# Designing a helical minibinder against a DUF2949 domain: a round-by-round walkthrough

The target is a DUF2949 domain-containing protein from the cyanobacterium *Nostoc*; DUF means "domain of unknown function". The sequence used may be one domain of a longer protein. The binder is an 88-residue minibinder whose three helices are called helix 1, 2 and 3 below.

Target sequence: MKATNQLVNFLEKELAISEKAISLALRHCEQTPNFLAMTLWQYGLITLDQLSEIFDWLEARGETNQFKIQNLY

Starting binder sequence: MAKKLSKKQIKRWKEIEKAVQEFKEEFQELRKRLNGNISEETADEFARLGYTKIVREFRADPDFDSDDQEYINYLFFEVLREIRRLLQ

The two are predicted to dock like this:
Amino acid sequence: MKATNQLVNFLEKELAISEKAISLALRHCEQTPNFLAMTLWQYGLITLDQLSEIFDWLEARGETNQFKIQNLY
Amino acid sequence: MAKKLSKKQIKRWKEIEKAVQEFKEEFQELRKRLNGNISEETADEFARLGYTKIVREFRADPDFDSDDQEYINYLFFEVLREIRRLLQ
Repeated sequence: MKATNQLVNFLEKELAISEKAISLALRHCEQTPNFLAMTLWQYGLITLDQLSEIFDWLEARGETNQFKIQNLY
Repeated sequence: MAKKLSKKQIKRWKEIEKAVQEFKEEFQELRKRLNGNISEETADEFARLGYTKIVREFRADPDFDSDDQEYINYLFFEVLREIRRLLQ
């Protein structure tokens, strides 16, 4: 199951972000939870507080930080 | 999952790291200038402008790809967590 779909449900149900805002963000990013969250925030569709809630939600589910920089060189 | 990066990508990621570090320093200077009295709205706007500037700078490179964007997001996510902590 894609984590992006679970995040979309969270955005709609818990944060009341409109389907139109979510669809706009999805057209402008890769369809991963990290890209979706940052795109929403970048376009002013969510606040920093809401972004922080999304970050906490993603971390609790283990779905962030796929690229660890310290071991990639 | 570790990836083998090209020399070109390693150089770009180091440039990204430098740009994000410079933003962190700019934010701290803003906080200092305001004597630590920075509103969430001001911090939000400042961070959004900084993120947009960094993304625009690096997307100008025709070799920029989704891995590069994810790296910017990873680094800036850590900056945003620090900013949020400082506002509390």

Every structure and every binding effect described here was computed; none was measured at the bench.

The target site is mostly helical. Its greasy part includes Met38, Trp41, Leu48 and Phe55, with Phe35, Phe67, Ile69 and Leu72 towards the edges. Acidic residues Asp49, Asp56 and Glu59 sit among them. In the starting model, binder helices 2 and 3 made most of the contacts, while helix 1 and the N-terminal loop reached the target's C-terminal end, at Leu72 and Tyr73.

Each round changed one or more binder residues in the reference, meaning the leading design at that point. A set of edits was carried forward only if it was predicted to improve on the reference.

## 1. Phe77Ile/Leu80Tyr/Arg81Tyr

All three edits were on helix 3. Phe77 packed on target Phe55, Leu80 sat against Met38, Trp41, Leu48 and Phe55, and Arg81 formed a salt bridge with Glu59.

The triple variant underperformed the reference in silico, so the starting design stayed in place. The model gave no reliable interface for it, so the new contacts can't be read. One plausible contributor is the loss of Arg81's positive charge opposite Glu59, but the three edits can't be separated.

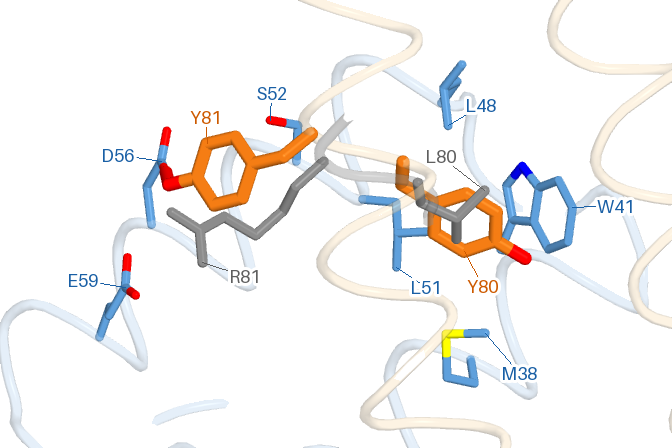
Close-up of Leu80Tyr and Arg81Tyr, with the old side chains gray, the new ones orange and target residues, including Trp41, Leu48 and Glu59, blue. These views use one predicted model apiece and draw its polar contacts as dashes; the description keeps to bonds found in a majority of the models.

## 2. Lys14Phe/Arg48Phe/Tyr51Leu/Leu80Phe

Lys14, on helix 1, packed on target Tyr73. On helix 2, Arg48 hydrogen-bonded through its side chain to the backbone of Trp41 and packed on Trp41 and Gln42, while Tyr51 covered Met38, Trp41 and Gln42. Leu80 was the helix 3 residue from round 1.

This combination was predicted to be strongly damaging, and the reference did not change. Again, no trustworthy pose came out. Phenylalanine can't make the side-chain hydrogen bond that Arg48 made, which may be part of the cost, though four edits came together.

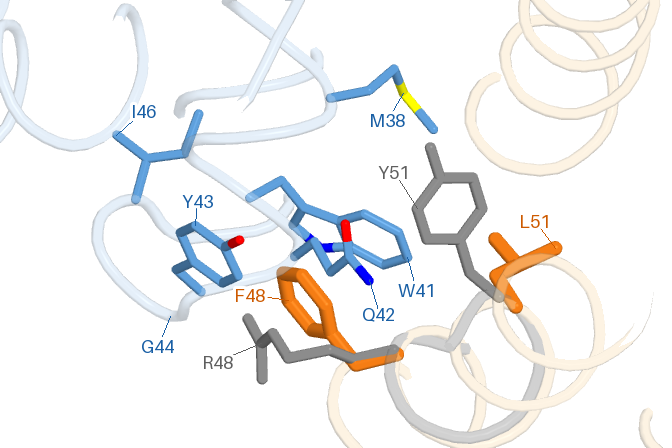
Close-up of Arg48Phe and Tyr51Leu, laid onto the earlier design's pose, near target Met38, Trp41 and Gln42.

## 3. Lys3Leu/Leu5Glu/Asp67Ala/Arg84Ile

Lys3 and Leu5 are in the N-terminal loop: the first grazed target Leu72, the second packed on Tyr73. On helix 3, Asp67 had a marginal contact with Phe67, and Arg84 paired with Asp49 and packed on Ser52.

The set was predicted to be tolerated, roughly level with the reference, and was not carried forward. Residues 3, 5 and 67 had no steady contacts afterwards, while Ile84 packed on Leu48 and Ser52. Lys14's packing on Tyr73 and a few helix 2 contacts also went. Perhaps Ile84's greasy contact with Leu48 offset the lost salt bridge.

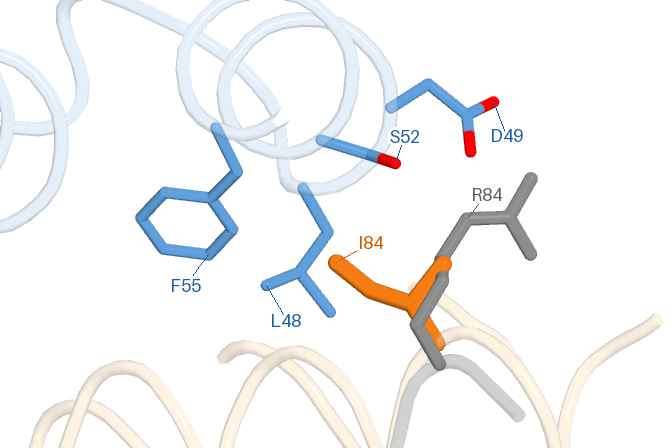
Close-up of Arg84Ile near target Leu48, Asp49, Ser52 and Phe55.

## 4. Glu40Ala/Tyr51Arg/Asp67Ser/Arg84Glu

Glu40, on helix 2, lay close to target Asp49, a like-charged neighbor. Tyr51 packed on Met38, Trp41 and Gln42, Asp67 only grazed Phe67, and Arg84 held its salt bridge with Asp49.

The modelled interaction got weaker, and the reference stayed put. No dependable interface was modelled. Arg84Glu puts a negative charge where a positive one had faced Asp49, a likely but unisolated problem.

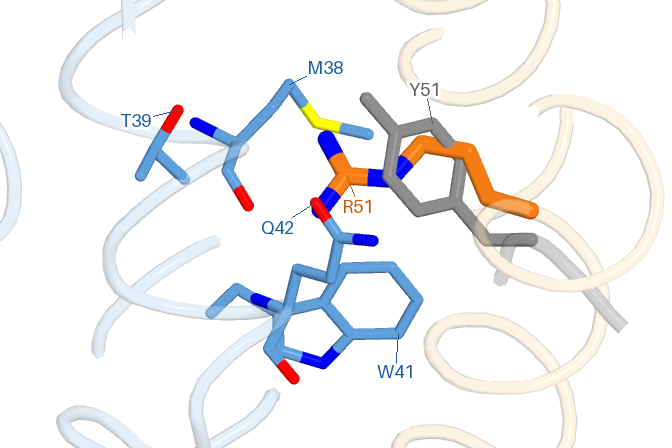
Close-up of Tyr51Arg, laid onto the earlier design's pose, near target Met38, Thr39, Trp41 and Gln42.

## 5. Gln69His

This was a lone edit, near the start of helix 3, where Gln69 packed on target Phe35.

It was predicted to be advantageous, and Gln69His joined the reference. His69 still packed on Phe35, while helix 1 lost its contacts with Tyr73 through Lys14 and Glu17. A likely reason for the gain is that histidine offers Phe35 an aromatic ring while staying polar.

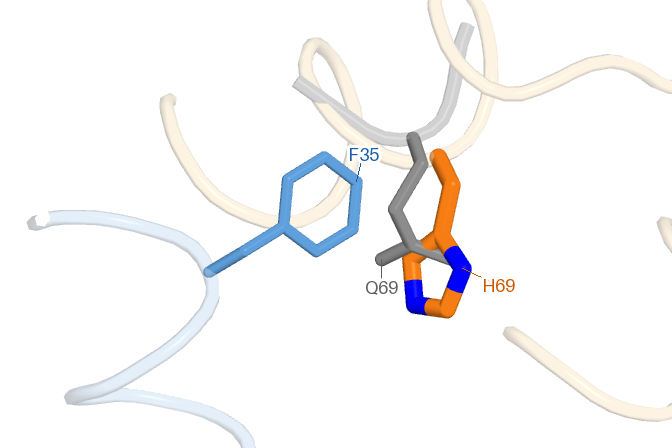
Close-up of Gln69His near target Phe35.

## 6. Lys3Asn/Glu70Leu

Lys3 had no steady target contact in the new reference. Glu70, next to His69 on helix 3, packed on target Phe35 and Phe67.

The pair outperformed the reference in silico and was carried forward. Asn3 still touched nothing steadily, whereas Leu70 packed on Asn34 and Phe35, and the unchanged Asn73 gained a hydrogen bond to Asn34. An uncharged, greasy side chain probably suits this aromatic patch better than glutamate, although the edits weren't tested apart.

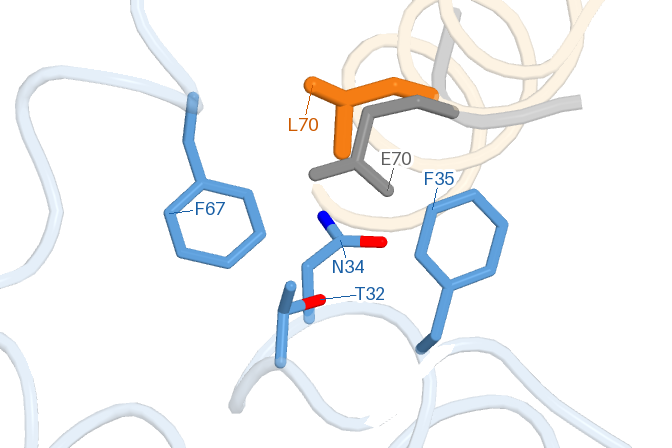
Close-up of Glu70Leu near target Thr32, Asn34, Phe35 and Phe67.

## 7. Glu40Leu/Phe77Glu/Arg84Lys

Glu40 now hydrogen-bonded to the backbone of target Asp49, despite the like charge of that residue's side chain. Phe77 packed on Phe55 and Phe67, and Arg84 kept its salt bridge with Asp49 and its packing on Ser52.

Together the edits were predicted to be severely damaging, and the reference held. With no reliable pose, the contacts don't show which edit, or which combination, was responsible.

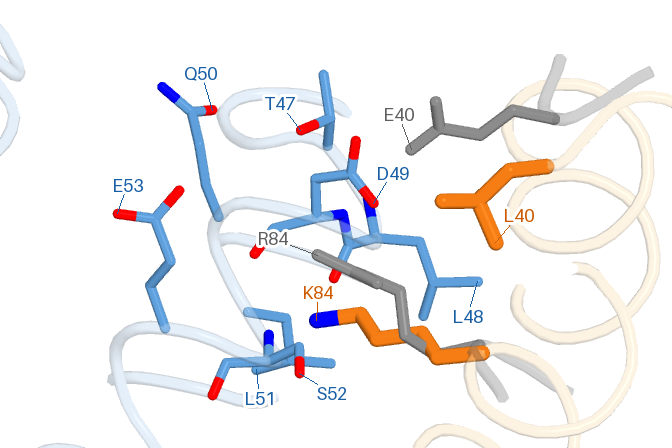
Close-up of Arg84Lys and Glu40Leu, laid onto the earlier design's pose, near target Leu48, Asp49 and Ser52.

## 8. Met1Val/Leu5Phe/Glu17Tyr

Only Leu5 had a steady contact here, packing on target Tyr73. Met1, in the same loop, and Glu17, on helix 1, had none.

The variant underperformed the reference, which was kept. None of the three new residues made a steady contact, so Leu5's packing was lost. That doesn't settle the matter, since round 3 lost the same contact at no clear predicted cost.

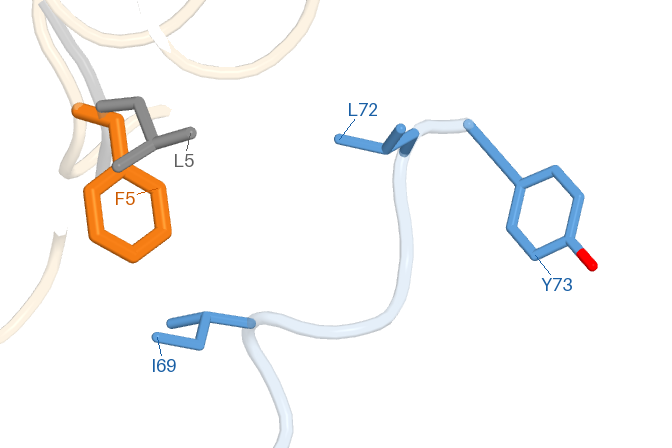
Close-up of Leu5Phe near target Ile69, Leu72 and Tyr73.

## 9. Asn3Pro/Arg48Pro/Tyr51Trp

Asn3 was free of the target. Arg48 now hydrogen-bonded to the backbones of both Trp41 and Ile46 while packing on Trp41 and Gln42, and Tyr51 still covered Met38, Trp41 and Gln42.

A large predicted loss followed, and nothing was carried forward. The interface could not be modelled with confidence. Proline tends to disrupt helices, and position 48 is within helix 2, so Arg48Pro is a reasonable suspect, but not a proven one.

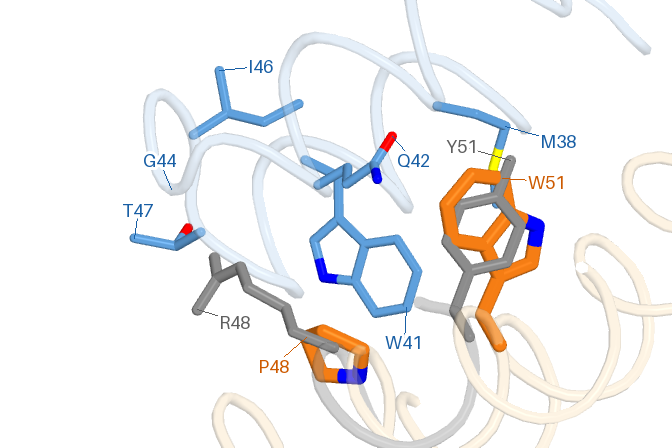
Close-up of Tyr51Trp and Arg48Pro near target Met38, Trp41, Gln42 and Ile46.

## 10. Thr52Asn

Another lone edit, this one on helix 2, where Thr52 hydrogen-bonded to target Gln42.

It was predicted to be neutral, so the reference stayed as it was. Asn52 kept the bond to Gln42, as one polar side chain replaced another. Asp44 and Arg48 lost their hydrogen bonds to the backbones of Leu48 and Ile46, respectively, without a clear predicted penalty.

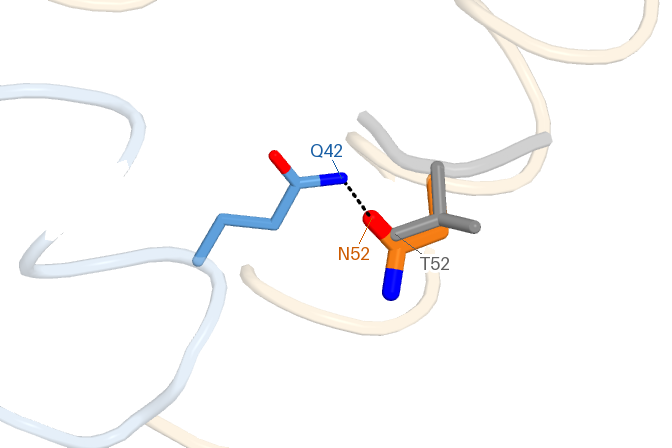
Close-up of Thr52Asn near target Gln42.

## 11. Ala2Thr/Glu17Ala/Arg48Ile/His69Phe

Ala2 and Glu17 made no steady contact. Arg48 held the backbones of Trp41 and Ile46 and packed on Trp41 and Gln42, and His69 packed on Phe35.

The modelled interaction became much weaker, and the reference was retained. There was no dependable pose to inspect. Isoleucine cannot replace arginine's side-chain hydrogen bonds, which may have contributed, but His69Phe changed a contact residue too.

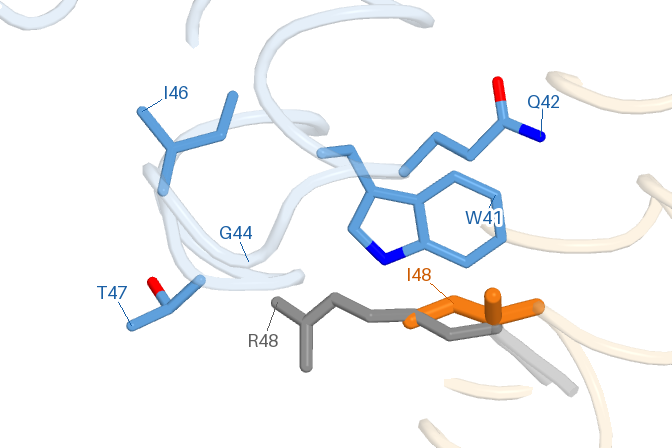
Close-up of Arg48Ile near target Trp41, Gln42, Gly44 and Ile46.

## 12. Arg48Thr/Tyr74Arg/Leu80Arg

Arg48 had the same contacts as in round 11. On helix 3, Tyr74 packed on target Phe67, Lys68 and Ile69, and Leu80 on Met38, Trp41 and Leu48.

This was predicted to be highly damaging and was dropped. No interface could be read. Leu80Arg would put a charge against a mainly greasy surface, a plausible liability that this triple can't isolate.

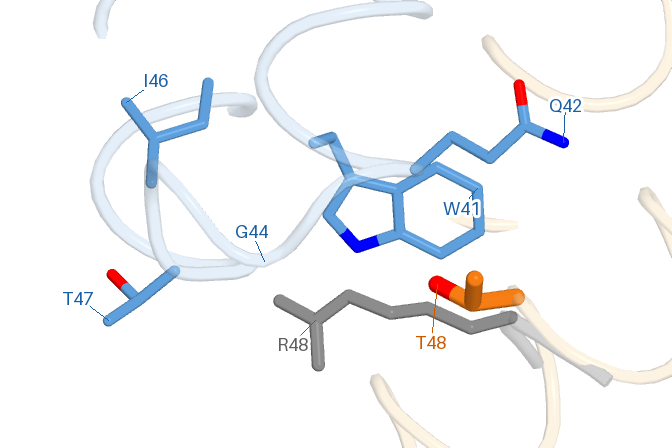
Close-up of Arg48Thr, laid onto the earlier design's pose, near target Trp41, Gln42, Gly44 and Ile46.

## 13. Arg84Lys

Tested alone this time, the edit replaced the arginine that paired with target Asp49 and packed on Ser52.

It was predicted to be tolerated, with no clear change, and the reference remained. Lys84 kept the salt bridge to Asp49 and packed on Asp49 and Ser52. The preserved positive charge probably explains the neutrality. It also suggests that this swap alone did not sink round 7.

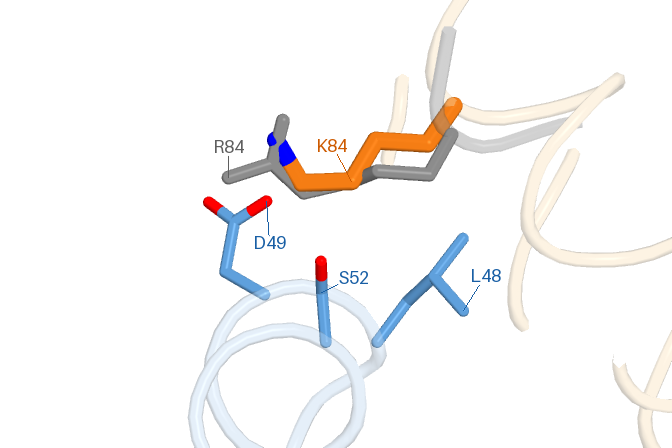
Close-up of Arg84Lys near target Leu48, Asp49 and Ser52.

## 14. His69Thr

This single edit returned to the position opened in round 5, where His69 packed on Phe35.

The edit was predicted to be damaging, and His69 stayed. Thr69 still packed on Phe35, so the contact itself survived. Threonine is smaller and has no aromatic ring, which likely makes it a poorer partner for Phe35.

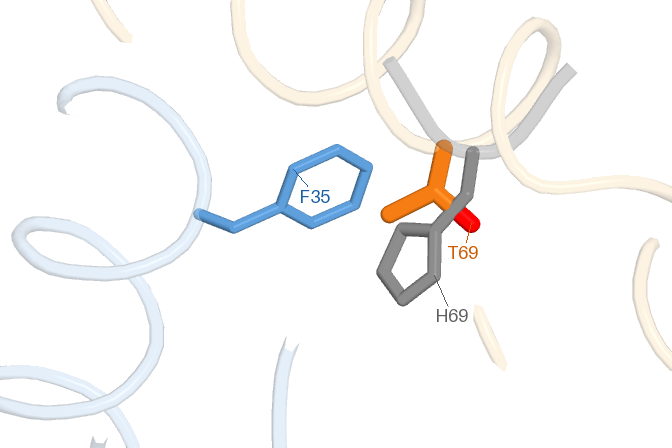
Close-up of His69Thr near target Phe35.

## 15. Met1Ile/Tyr74Trp/Leu80Tyr

Met1 made no steady contact, Tyr74 packed on Phe67, Lys68 and Ile69, and Leu80 on Met38, Trp41 and Leu48.

The triple underperformed in silico, leaving the reference unchanged. The whole pose shifted: Trp74 packed on Phe55 and Asn65, while Tyr80 packed on Leu48 and Ser52 and hydrogen-bonded to the backbones of Leu48 and Asp49. Tyr80 no longer packed on Met38 or Trp41; the larger, more polar side chain may fit that greasy spot less well.

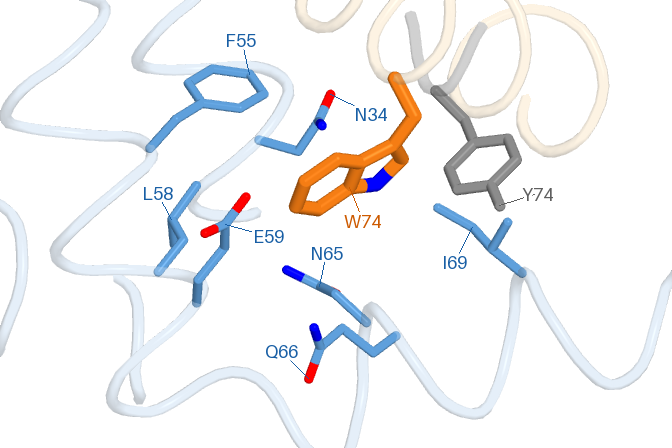
Close-up of Tyr74Trp near target Phe55, Asn65 and Ile69.

## 16. Glu40Leu/Asp44Ser/Arg84His

Glu40 hydrogen-bonded to the backbone of Asp49, close to that residue's like charge. Asp44 hydrogen-bonded to Trp41 and to the backbone of Leu48, and packed on Leu48. Arg84 paired with Asp49 and packed on Ser52.

The set was predicted to be advantageous and became part of the reference. Leu40 packed on Leu48, Ser44 kept its bond to Trp41 and its packing on Leu48, and His84 packed on Leu48, Asp49 and Ser52 with hydrogen bonds to the latter two. Removing two negative charges near Asp49 may have helped, but no single edit can claim the gain.

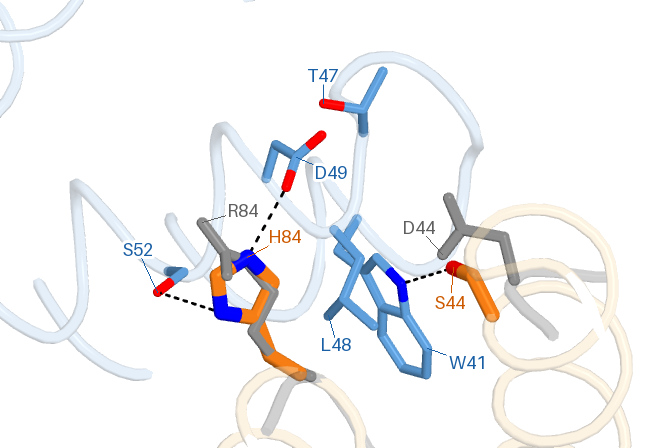
Close-up of Arg84His and Asp44Ser near target Trp41, Leu48, Asp49 and Ser52.

## 17. Thr42Asp/Val55Leu/Phe76Trp/Phe77Glu

Thr42 and Val55, on helix 2, had no steady contacts. On helix 3, Phe76 only brushed Met38 and Trp41, while Phe77 packed on Asn34, Met38, Phe55 and Leu58.

The modelled interaction got stronger, and all four edits were carried forward. Trp76 now packed on Met38 and Trp41, Glu77 kept only Phe55, Leu55 grazed Gln42 and Asp42 stayed clear. Trp13 gained packing on Leu72, while Leu80 lost Phe55 and His84 lost its bond to Ser52. Tryptophan's larger aromatic surface is a likely contributor, though untested alone.

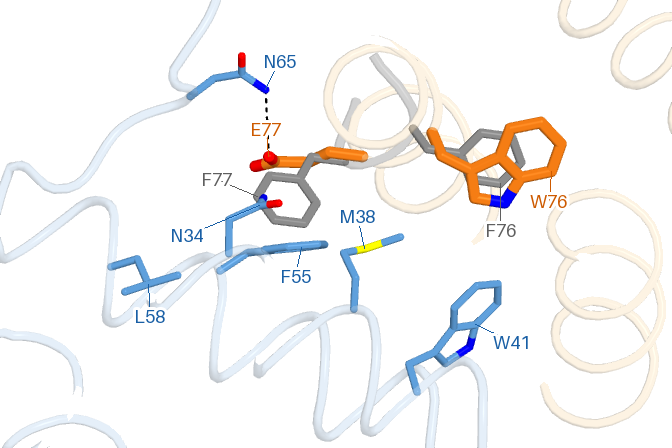
Close-up of Phe77Glu and Phe76Trp near target Asn34, Met38, Trp41 and Phe55.

## The final design

The reference after round 17 was the overall best, predicted to be far better than the starting design, with a confidently modelled interface.

Final binder sequence: MANKLSKKQIKRWKEIEKAVQEFKEEFQELRKRLNGNISLEDASEFARLGYTKILREFRADPDFDSDDHLYINYLWEEVLREIHRLLQ

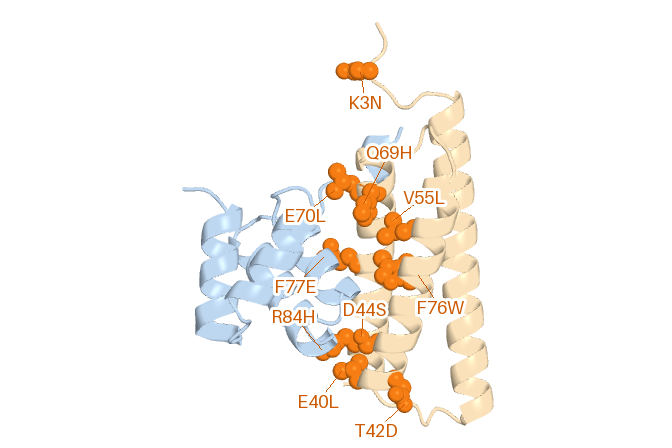
The whole final complex, with the target pale blue, the binder pale orange and side chains that differ from the start shown as orange spheres.

## What this target wants from a binder

The predictions favor a greasy and aromatic core with polar contacts around it. Against target Met38 and Trp41, the final design used Tyr51, Trp76 and Leu80. Every set that replaced Tyr51 or Leu80 lost ground, though always alongside other edits, so keeping both is the cautious choice.

Arg48 deserves similar care. It packed on Trp41 and Gln42 and hydrogen-bonded to Trp41's backbone, and sets replacing it with Phe, Pro, Ile or Thr all fell far behind. None tested it alone.

Position 69 gave the cleanest lesson: facing Phe35, histidine was predicted to beat both glutamine and threonine in single edits. Beside it, a greasy residue such as Leu70 looks suitable.

Near Asp49, position 84 accepted lysine alone, and histidine appeared in a winning set. Glutamate there is best avoided, on charge grounds and with the doubt of a combined test. Arg81, which paired with Asp56 and Glu59 in the final model, also seems worth keeping.

Context matters too. Glu40Leu and Phe77Glu were both in the failed round 7, yet each later appeared in a successful set. Edits in the N-terminal loop gave no clear sign of helping, so the predictions favor spending effort on helices 2 and 3.